Mutating a minibinder against a VapC family toxin

The target is a bacterial VapC family toxin from a type II toxin-antitoxin system.

Target sequence: MIFLDTNVLIYASDLESPFHRWSVETIVRHVAGDGAMINPVVLAEICLGDARPEVAADTIRSWGIEIVDLPVACTESCARAYNAFRAARKKTKGPAAPAMPLPDFFIGAHAEVLRIPVATADLGRYRGYFPNLKLLAPSNA

Starting binder sequence: MTKTERELEYFLSQLSPDDKVDVSLDYDKNGKPFFIIFVNDDAYVIKEIDGKATVPSYGFYEFFKNR

Computed backbone of the complex, before any changes:
Amino acid sequence: MIFLDTNVLIYASDLESPFHRWSVETIVRHVAGDGAMINPVVLAEICLGDARPEVAADTIRSWGIEIVDLPVACTESCARAYNAFRAARKKTKGPAAPAMPLPDFFIGAHAEVLRIPVATADLGRYRGYFPNLKLLAPSNA
Amino acid sequence: MTKTERELEYFLSQLSPDDKVDVSLDYDKNGKPFFIIFVNDDAYVIKEIDGKATVPSYGFYEFFKNR
Repeated sequence: MIFLDTNVLIYASDLESPFHRWSVETIVRHVAGDGAMINPVVLAEICLGDARPEVAADTIRSWGIEIVDLPVACTESCARAYNAFRAARKKTKGPAAPAMPLPDFFIGAHAEVLRIPVATADLGRYRGYFPNLKLLAPSNA
Repeated sequence: MTKTERELEYFLSQLSPDDKVDVSLDYDKNGKPFFIIFVNDDAYVIKEIDGKATVPSYGFYEFFKNR
């Protein structure tokens, strides 16, 4: 089982992305293999930018991707990671540092509780906050 | 030769000589083989489901374009 970050779904739908081929292969390989999943946070991020948010869940499921509800058990992991991010951001004072709102930490927290890897083109969103989380990334990330 | 191998041979025989083809082999959680095939930019999978080789195609283009 692999947990898909939002960017994998976005790049799989973007033929011009340098991550397109990797994203498509990652989804297809895991759906055919040991399974691929997202949660409501990933789904909400897809819906936020989508012209047809009412069909997004059905479209994702039609690709063989499971949508799994957030377990309450991930709330402590999510809070710990978010507090570490806030402390690190305050220390660096970098306005160029990417913002990561609290909901983004439920992606890593959910995968950590399930003990499954996260597929992502953005390793920096997880490294340092989820030290036991395995990441799958393209070589050009 | 397995069912998925026979289906792969048939699938490849239907392609144009000008097609750019990339084939890879992987195994599911039960150790059963499946093939991932790119024909140009289109992805296909050959997998045995319920004793039959199947060839689902995947089209991800532009579903999330309006972000």

All structures and outcomes here are computed predictions, not laboratory measurements.

Trial 1. What is the effect on binding of mutating the starting binder's aspartate 28 to glutamine?

Prediction: Negative. Asp28, on the first strand, rests against target Gly33, and with the longer, uncharged glutamine the binder cannot be placed reliably. So small a contact does not explain the result. The starting binder remains the working design, the best so far and the basis for the next trial.

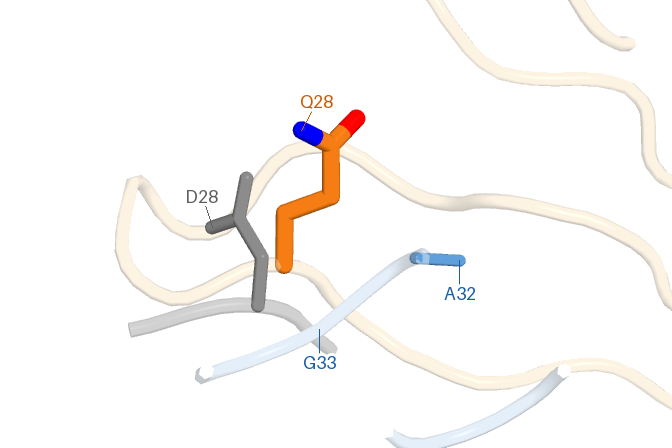
Binder aspartate 28 to glutamine near target Ala32 and Gly33, with the old side chain gray, the new one orange and target residues blue. Here and below, any dashes link polar atoms that lie close in one sampled model; a bond that most other predictions lack is treated as absent in the text.

Trial 2. Does changing binder tyrosine 61 to histidine and phenylalanine 63 to aspartate affect binding?

Prediction: It seems to, and binding improves. In this loop, His61 keeps tyrosine's contact with target Leu15 and adds Ser13. Asp63 gives up target Thr59 but stays against Trp63 and now hydrogen-bonds to it, as suits a carboxylate beside an indole NH. Binder Arg67 also gains a salt bridge with target Asp50. Either mutation could be responsible, and both are carried forward.

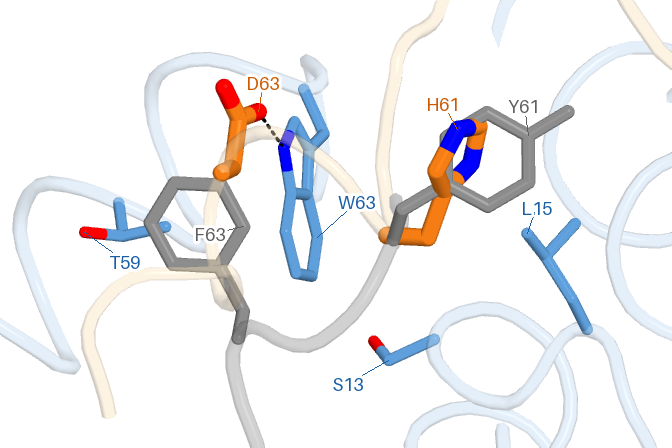
Tyrosine 61 to histidine and phenylalanine 63 to aspartate, the old binder overlaid on the new pose, with target Ser13, Leu15, Thr59 and Trp63.

Trial 3. Suppose binder leucine 25 and glycine 59 both become lysine. What happens to binding?

Prediction: It likely improves. Neither original residue has a steady target contact. Lys25 only grazes target Arg29, and Lys59 makes no lasting contact. Binder Ile36 gains target Val28, while binder Arg67 loses its salt bridge. These contacts offer no clear explanation, but both lysines join the working design.

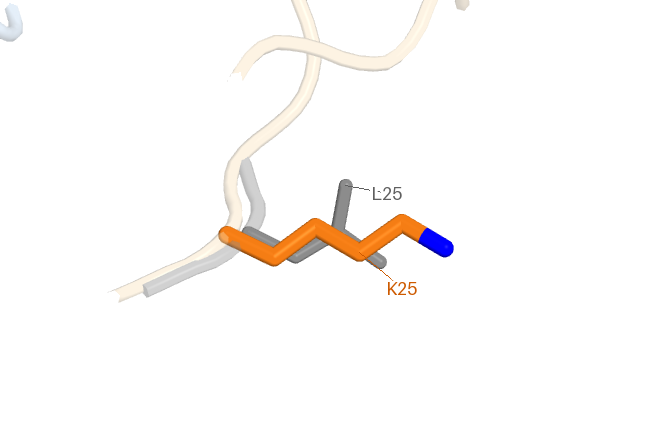
Binder leucine 25 to lysine, with no target residue near enough to be drawn.

Trial 4. What is the effect of mutating binder serine 24 to phenylalanine, lysine 25 to leucine, phenylalanine 60 to leucine and aspartate 63 to asparagine?

Prediction: Strongly negative. Phe24 cannot make serine's hydrogen bond to target Arg29, and Leu25 merely brushes that arginine, as lysine does. Leu60 keeps most of phenylalanine's hydrophobic neighbors but loses target Val28. Asn63 touches target Thr59 and Trp63 without aspartate's hydrogen bond. The lost polar bonds may matter, though no mutation is isolated. None is kept.

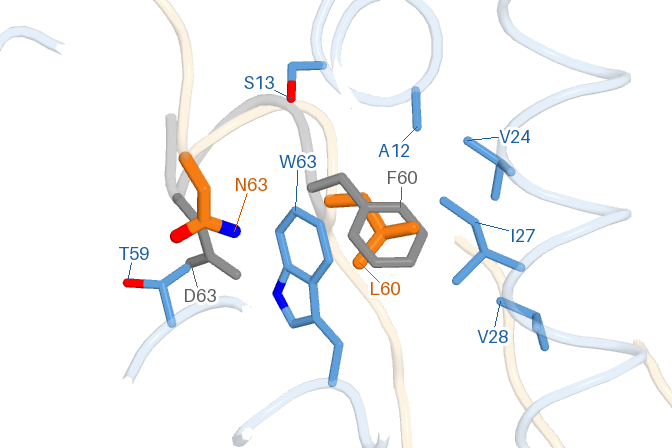
Phenylalanine 60 to leucine and aspartate 63 to asparagine, with target residues including Ala12, Val24, Val28 and Trp63.

Trial 5. Does changing binder aspartate 26 to lysine and phenylalanine 34 to methionine affect binding?

Prediction: It seems to, and binding weakens sharply. Asp26 forms a salt bridge with target Arg29, while Phe34, on the next strand, covers target Arg29, Ala32 and Gly33. The mutant has no dependable modelled position. A positive charge facing arginine and the loss of a flat ring could both contribute. The working design stands.

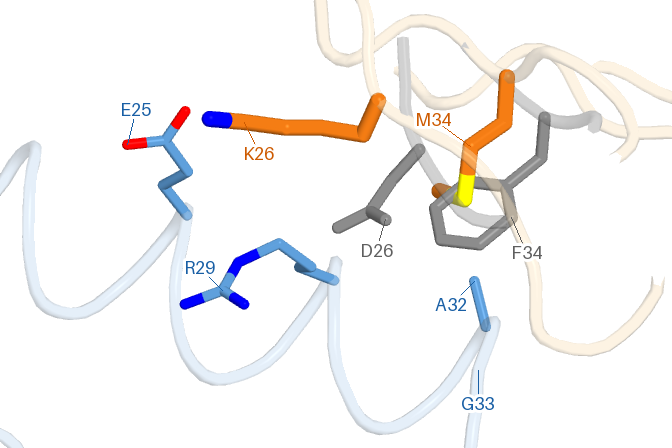
Aspartate 26 to lysine and phenylalanine 34 to methionine, with target Glu25, Arg29, Ala32 and Gly33.

Trial 6. Suppose binder phenylalanine 34 becomes isoleucine, aspartate 41 alanine, phenylalanine 60 leucine and phenylalanine 64 asparagine. What happens to binding?

Prediction: It probably weakens greatly. Phe34 lies over target Arg29, Ala32 and Gly33, and Asp41 touches Leu15. Phe60 and Phe64 fill hydrophobic surface around target Trp63, the former toward Val24 and Ile27, the latter toward Ile46 and Ile60. The mutant's placement is uncertain, plausibly because so much nonpolar bulk disappears at once. The set is discarded.

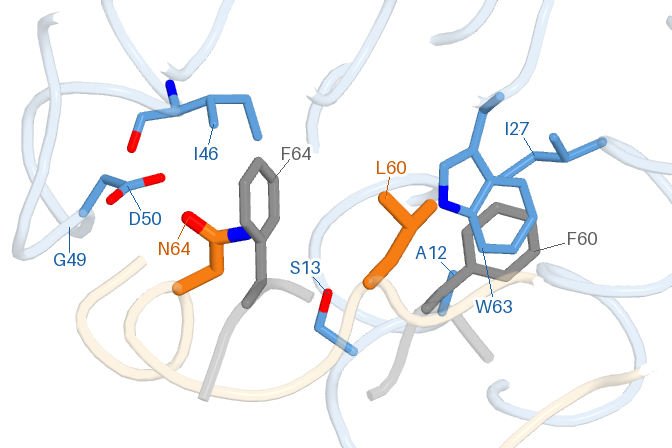
Phenylalanine 60 to leucine and phenylalanine 64 to asparagine, with target residues including Ala12, Ile27, Ile46 and Trp63.

Trial 7. What is the effect of mutating binder phenylalanine 38 to leucine and aspartate 63 to proline?

Prediction: Negative. On the second strand, the smaller Leu38 keeps target Arg21 and Glu25 but no longer reaches Val24. Pro63 touches target Ser13, Thr59 and Trp63, but its side chain cannot hydrogen-bond. Binder Ile36 and Val45 also lose target Val28, suggesting a looser fit along the sheet. Neither mutation is kept.

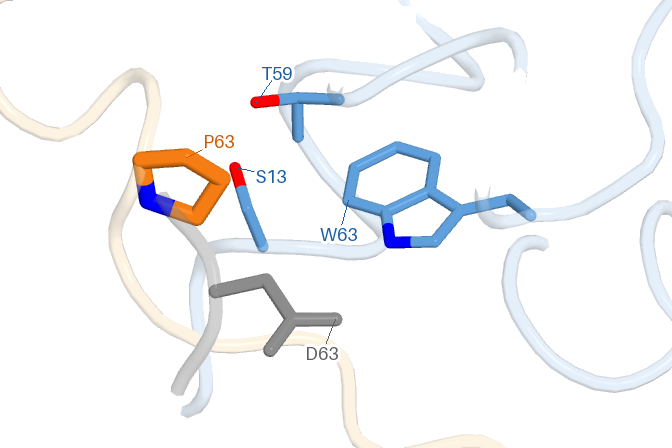
Aspartate 63 to proline, the old binder overlaid on the new pose, with target Ser13, Thr59 and Trp63.

Trial 8. Does changing binder aspartate 41 to glutamate affect binding?

Prediction: It doesn't appear to. Both loop residues lean on target Leu15, which offers their charge no partner, and the extra length brings no new contact. The working design keeps aspartate.

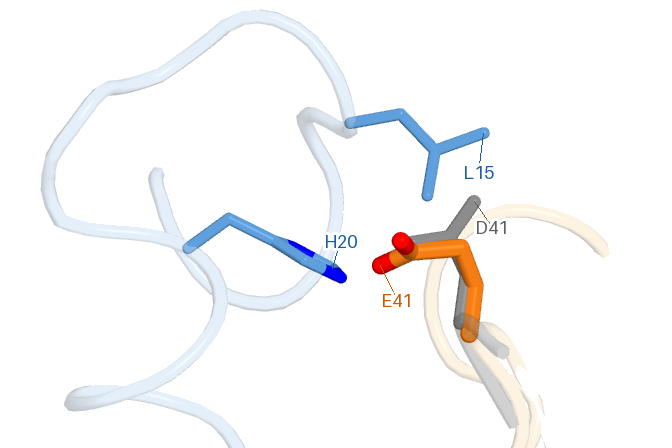
Aspartate 41 to glutamate, with target Leu15 and His20.

Trial 9. Suppose binder phenylalanine 60 becomes methionine. What happens to binding?

Prediction: It likely improves. Met60 keeps target Ala12, Val24, Ile27 and Trp63 and gives up Val28. Meanwhile binder Phe64 gains target Ala56, and binder Arg67 gains target Val55. A flexible hydrophobic chain may fit here while letting the rest of the loop settle better. This mutation, made alone, earns the credit and is carried forward.

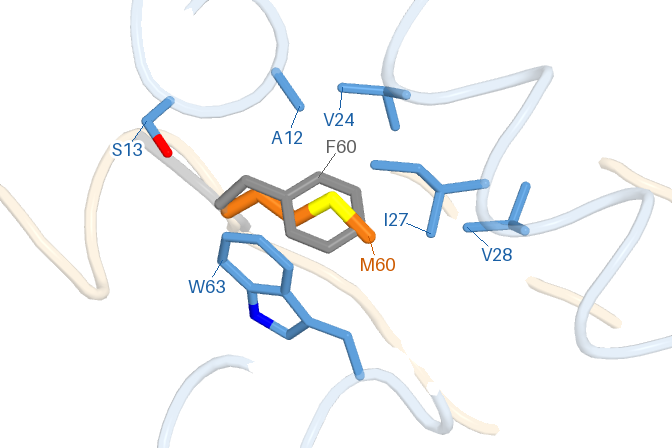
Phenylalanine 60 to methionine, with target residues including Ala12, Val24, Ile27, Val28 and Trp63.

Trial 10. What is the effect of mutating binder aspartate 41 to valine and phenylalanine 64 to methionine?

Prediction: Neutral. Val41 touches target Leu15 just as aspartate does. Met64 retains target Thr59 and Trp63, exchanging Ile46 and Ala56 for Ser13. Another sizable hydrophobic side chain seems tolerable here, although the paired effects could cancel. The working design is unchanged.

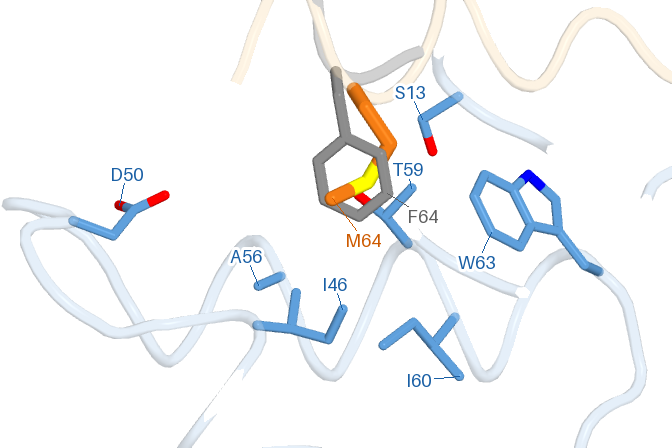
Phenylalanine 64 to methionine, with target residues including Ser13, Ile46, Ala56, Thr59 and Trp63.

Trial 11. Does changing binder aspartate 41 to valine, aspartate 50 to glycine, proline 56 to isoleucine and asparagine 66 to tryptophan affect binding?

Prediction: It seems to, and binding improves. Val41 stays on target Leu15, and binder positions 50 and 56 have no steady contact before or after. Asn66 has none either, but Trp66 spreads across target Ile10, Ser13, Ile46, Gly49 and Asp50 and hydrogen-bonds to Ser13. Binder Lys65 and Arg67 gain backbone hydrogen bonds to target Ala51 and Gly49, respectively. Tryptophan's broad ring and polar NH offer a plausible explanation, though it is not tested alone. All four mutations are kept.

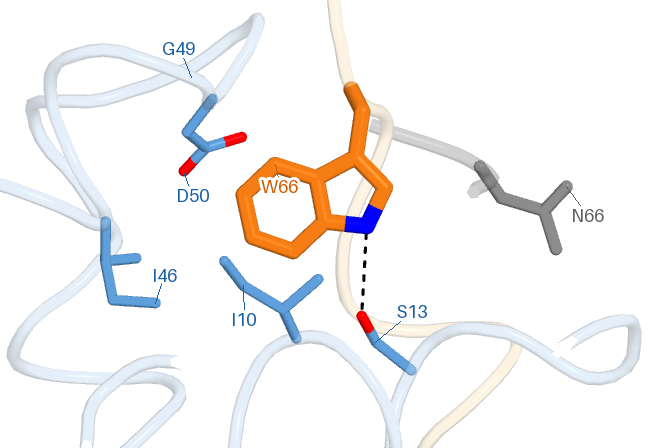
Asparagine 66 to tryptophan, the old binder overlaid on the new pose, with target Ile10, Ser13, Ile46, Gly49 and Asp50.

Trial 12. Suppose binder tyrosine 27 becomes glutamine, phenylalanine 38 tryptophan, lysine 47 phenylalanine and phenylalanine 64 threonine. What happens to binding?

Prediction: It probably weakens greatly. Gln27 loses tyrosine's faint contact with target Gly33. Trp38 keeps phenylalanine's neighbors and adds a hydrogen bond to target Glu25. Phe47 forfeits lysine's hydrogen bond to the target Ala32 backbone. Small, polar Thr64 retains only target Trp63 from a broad patch including Ile46 and Ile60. These losses presumably outweigh the new bond, and nothing is kept.

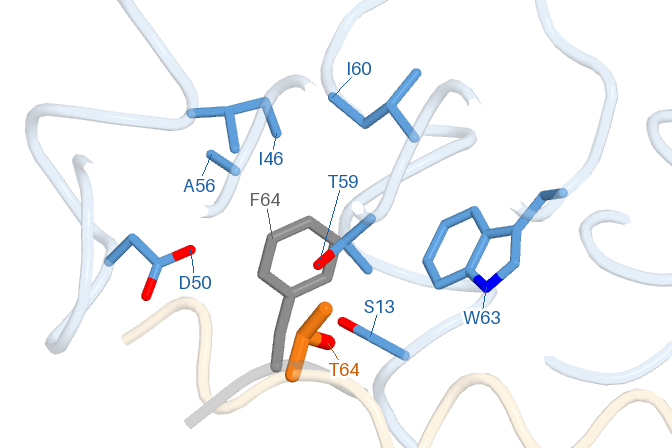
Phenylalanine 64 to threonine, with target residues including Ile46, Ala56, Ile60 and Trp63.

Trial 13. What is the effect of mutating binder aspartate 22 to proline, aspartate 26 to glutamine, aspartate 63 to glutamate and phenylalanine 64 to leucine?

Prediction: Strongly negative. Uncharged Pro22 and Gln26 give up the salt bridges to target Arg21 and Arg29, respectively. Glu63 still hydrogen-bonds to target Trp63 and adds a backbone bond to Arg52. Leu64 keeps target Ser13, Ile46 and Trp63 but loses Asp50, Ala56, Thr59 and Ile60. Lost charge pairing and thinner hydrophobic contact may both contribute. The working design stays.

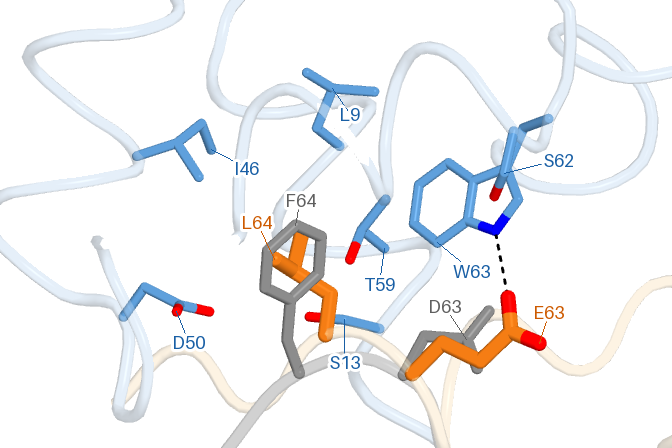
Aspartate 63 to glutamate and phenylalanine 64 to leucine, with target residues including Ser13, Ile46, Thr59 and Trp63.

Trial 14. Does changing binder aspartate 22 to histidine and tyrosine 27 to phenylalanine affect binding?

Prediction: It doesn't appear to. His22 only skims target Arg21, without aspartate's salt bridge, and Phe27 brushes target Gly33 as tyrosine does. That salt bridge therefore looks dispensable and is unlikely to explain the previous trial by itself. Neither mutation is adopted.

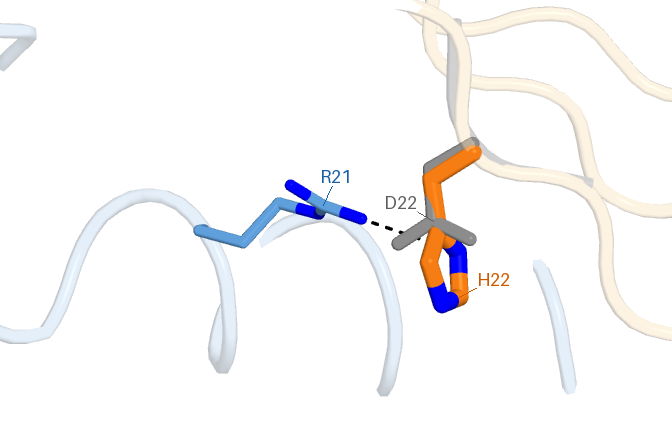
Aspartate 22 to histidine, with target Arg21.

Trial 15. Suppose binder lysine 29 becomes arginine, phenylalanine 38 methionine, tyrosine 58 glutamate and phenylalanine 64 asparagine. What happens to binding?

Prediction: It probably weakens. Arg29 keeps lysine's backbone hydrogen bond to target Asp34 and adds another bond to that residue. However, Met38 loses target Val24, Glu58 keeps Val28 but loses Trp63, and Asn64 hardly meets the patch phenylalanine fills. Stripping aromatic rings from largely nonpolar surfaces probably costs more than arginine adds. The mutations are dropped.

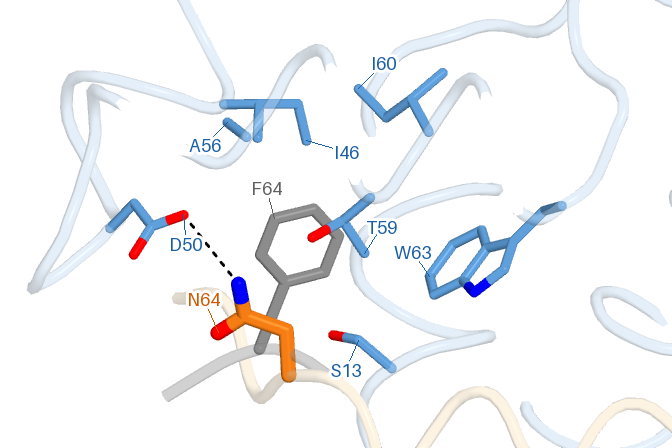
Phenylalanine 64 to asparagine, with target residues including Ser13, Ile46, Asp50, Thr59 and Trp63.

Trial 16. What is the effect of mutating binder phenylalanine 34 to methionine, valine 45 to glutamate, tyrosine 58 to glutamate and methionine 60 to isoleucine?

Prediction: Strongly negative. Met34 keeps only target Ala32, losing Arg29 and Gly33. Glu45 and Glu58 put charges against nonpolar target Val28, and Glu58 loses tyrosine's contact with target Trp63. Branched Ile60 keeps target Ala12 and Trp63 but trades Val24 and Ile27 for Ser13. Any of these could weaken the hydrophobic fit, and none is kept.

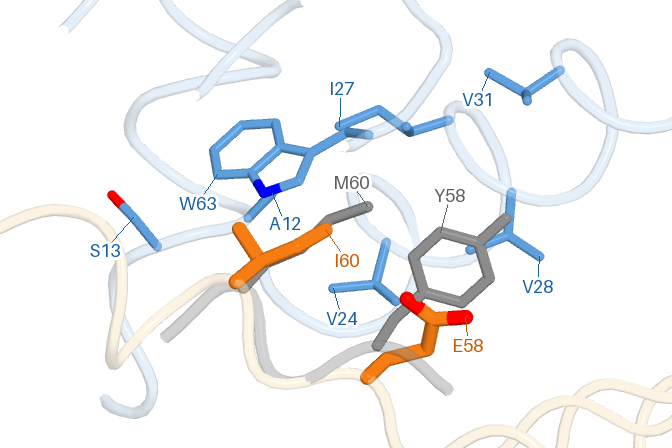
Tyrosine 58 to glutamate and methionine 60 to isoleucine, with target residues including Ala12, Val24, Ile27, Val28 and Trp63.

The best design overall comes from trial 11 and carries the mutations of trials 2, 3, 9 and 11. Its predicted binding is far better than the starting binder's, and its interface is modelled with confidence.

Final binder sequence: MTKTERELEYFLSQLSPDDKVDVSKDYDKNGKPFFIIFVNVDAYVIKEIGGKATVISYKMHEDFKWR

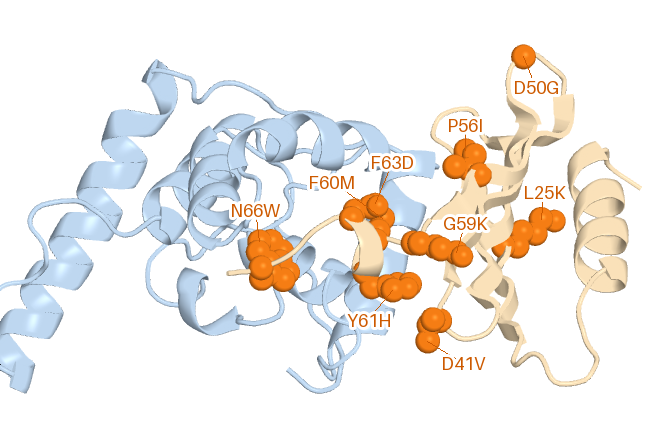
The whole final complex, with the target pale blue, the binder pale orange and side chains that differ from the start as orange spheres.

Against this target, the predictions favor a hydrophobic binder loop around target Trp63 and its neighbors. Methionine at binder position 60 has the most direct support. Position 64 appears to need a large nonpolar side chain, with phenylalanine retained and methionine seemingly tolerated. The favored loop also has His61 against target Leu15, an acid at 63 hydrogen-bonding to target Trp63, and Trp66 beside target Ile10, Ser13 and Ile46.

On the binder's sheet, the predictions favor keeping Phe34, Ile36, Phe38, Val45 and Tyr58 against the target stretch from Arg21 to Gly33. Polar support comes from binder Ser24 and Asp26 at target Arg29, and binder Lys47 at the target Ala32 backbone. Binder Asp28 fares better than glutamine, while positions 22 and 41 look more forgiving.

The predictions argue against small polar residues at binder position 64, charges facing target Val28, a positive charge facing target Arg29, and removing the sheet's interface rings. These warnings come from combined mutations, so each one's share remains uncertain.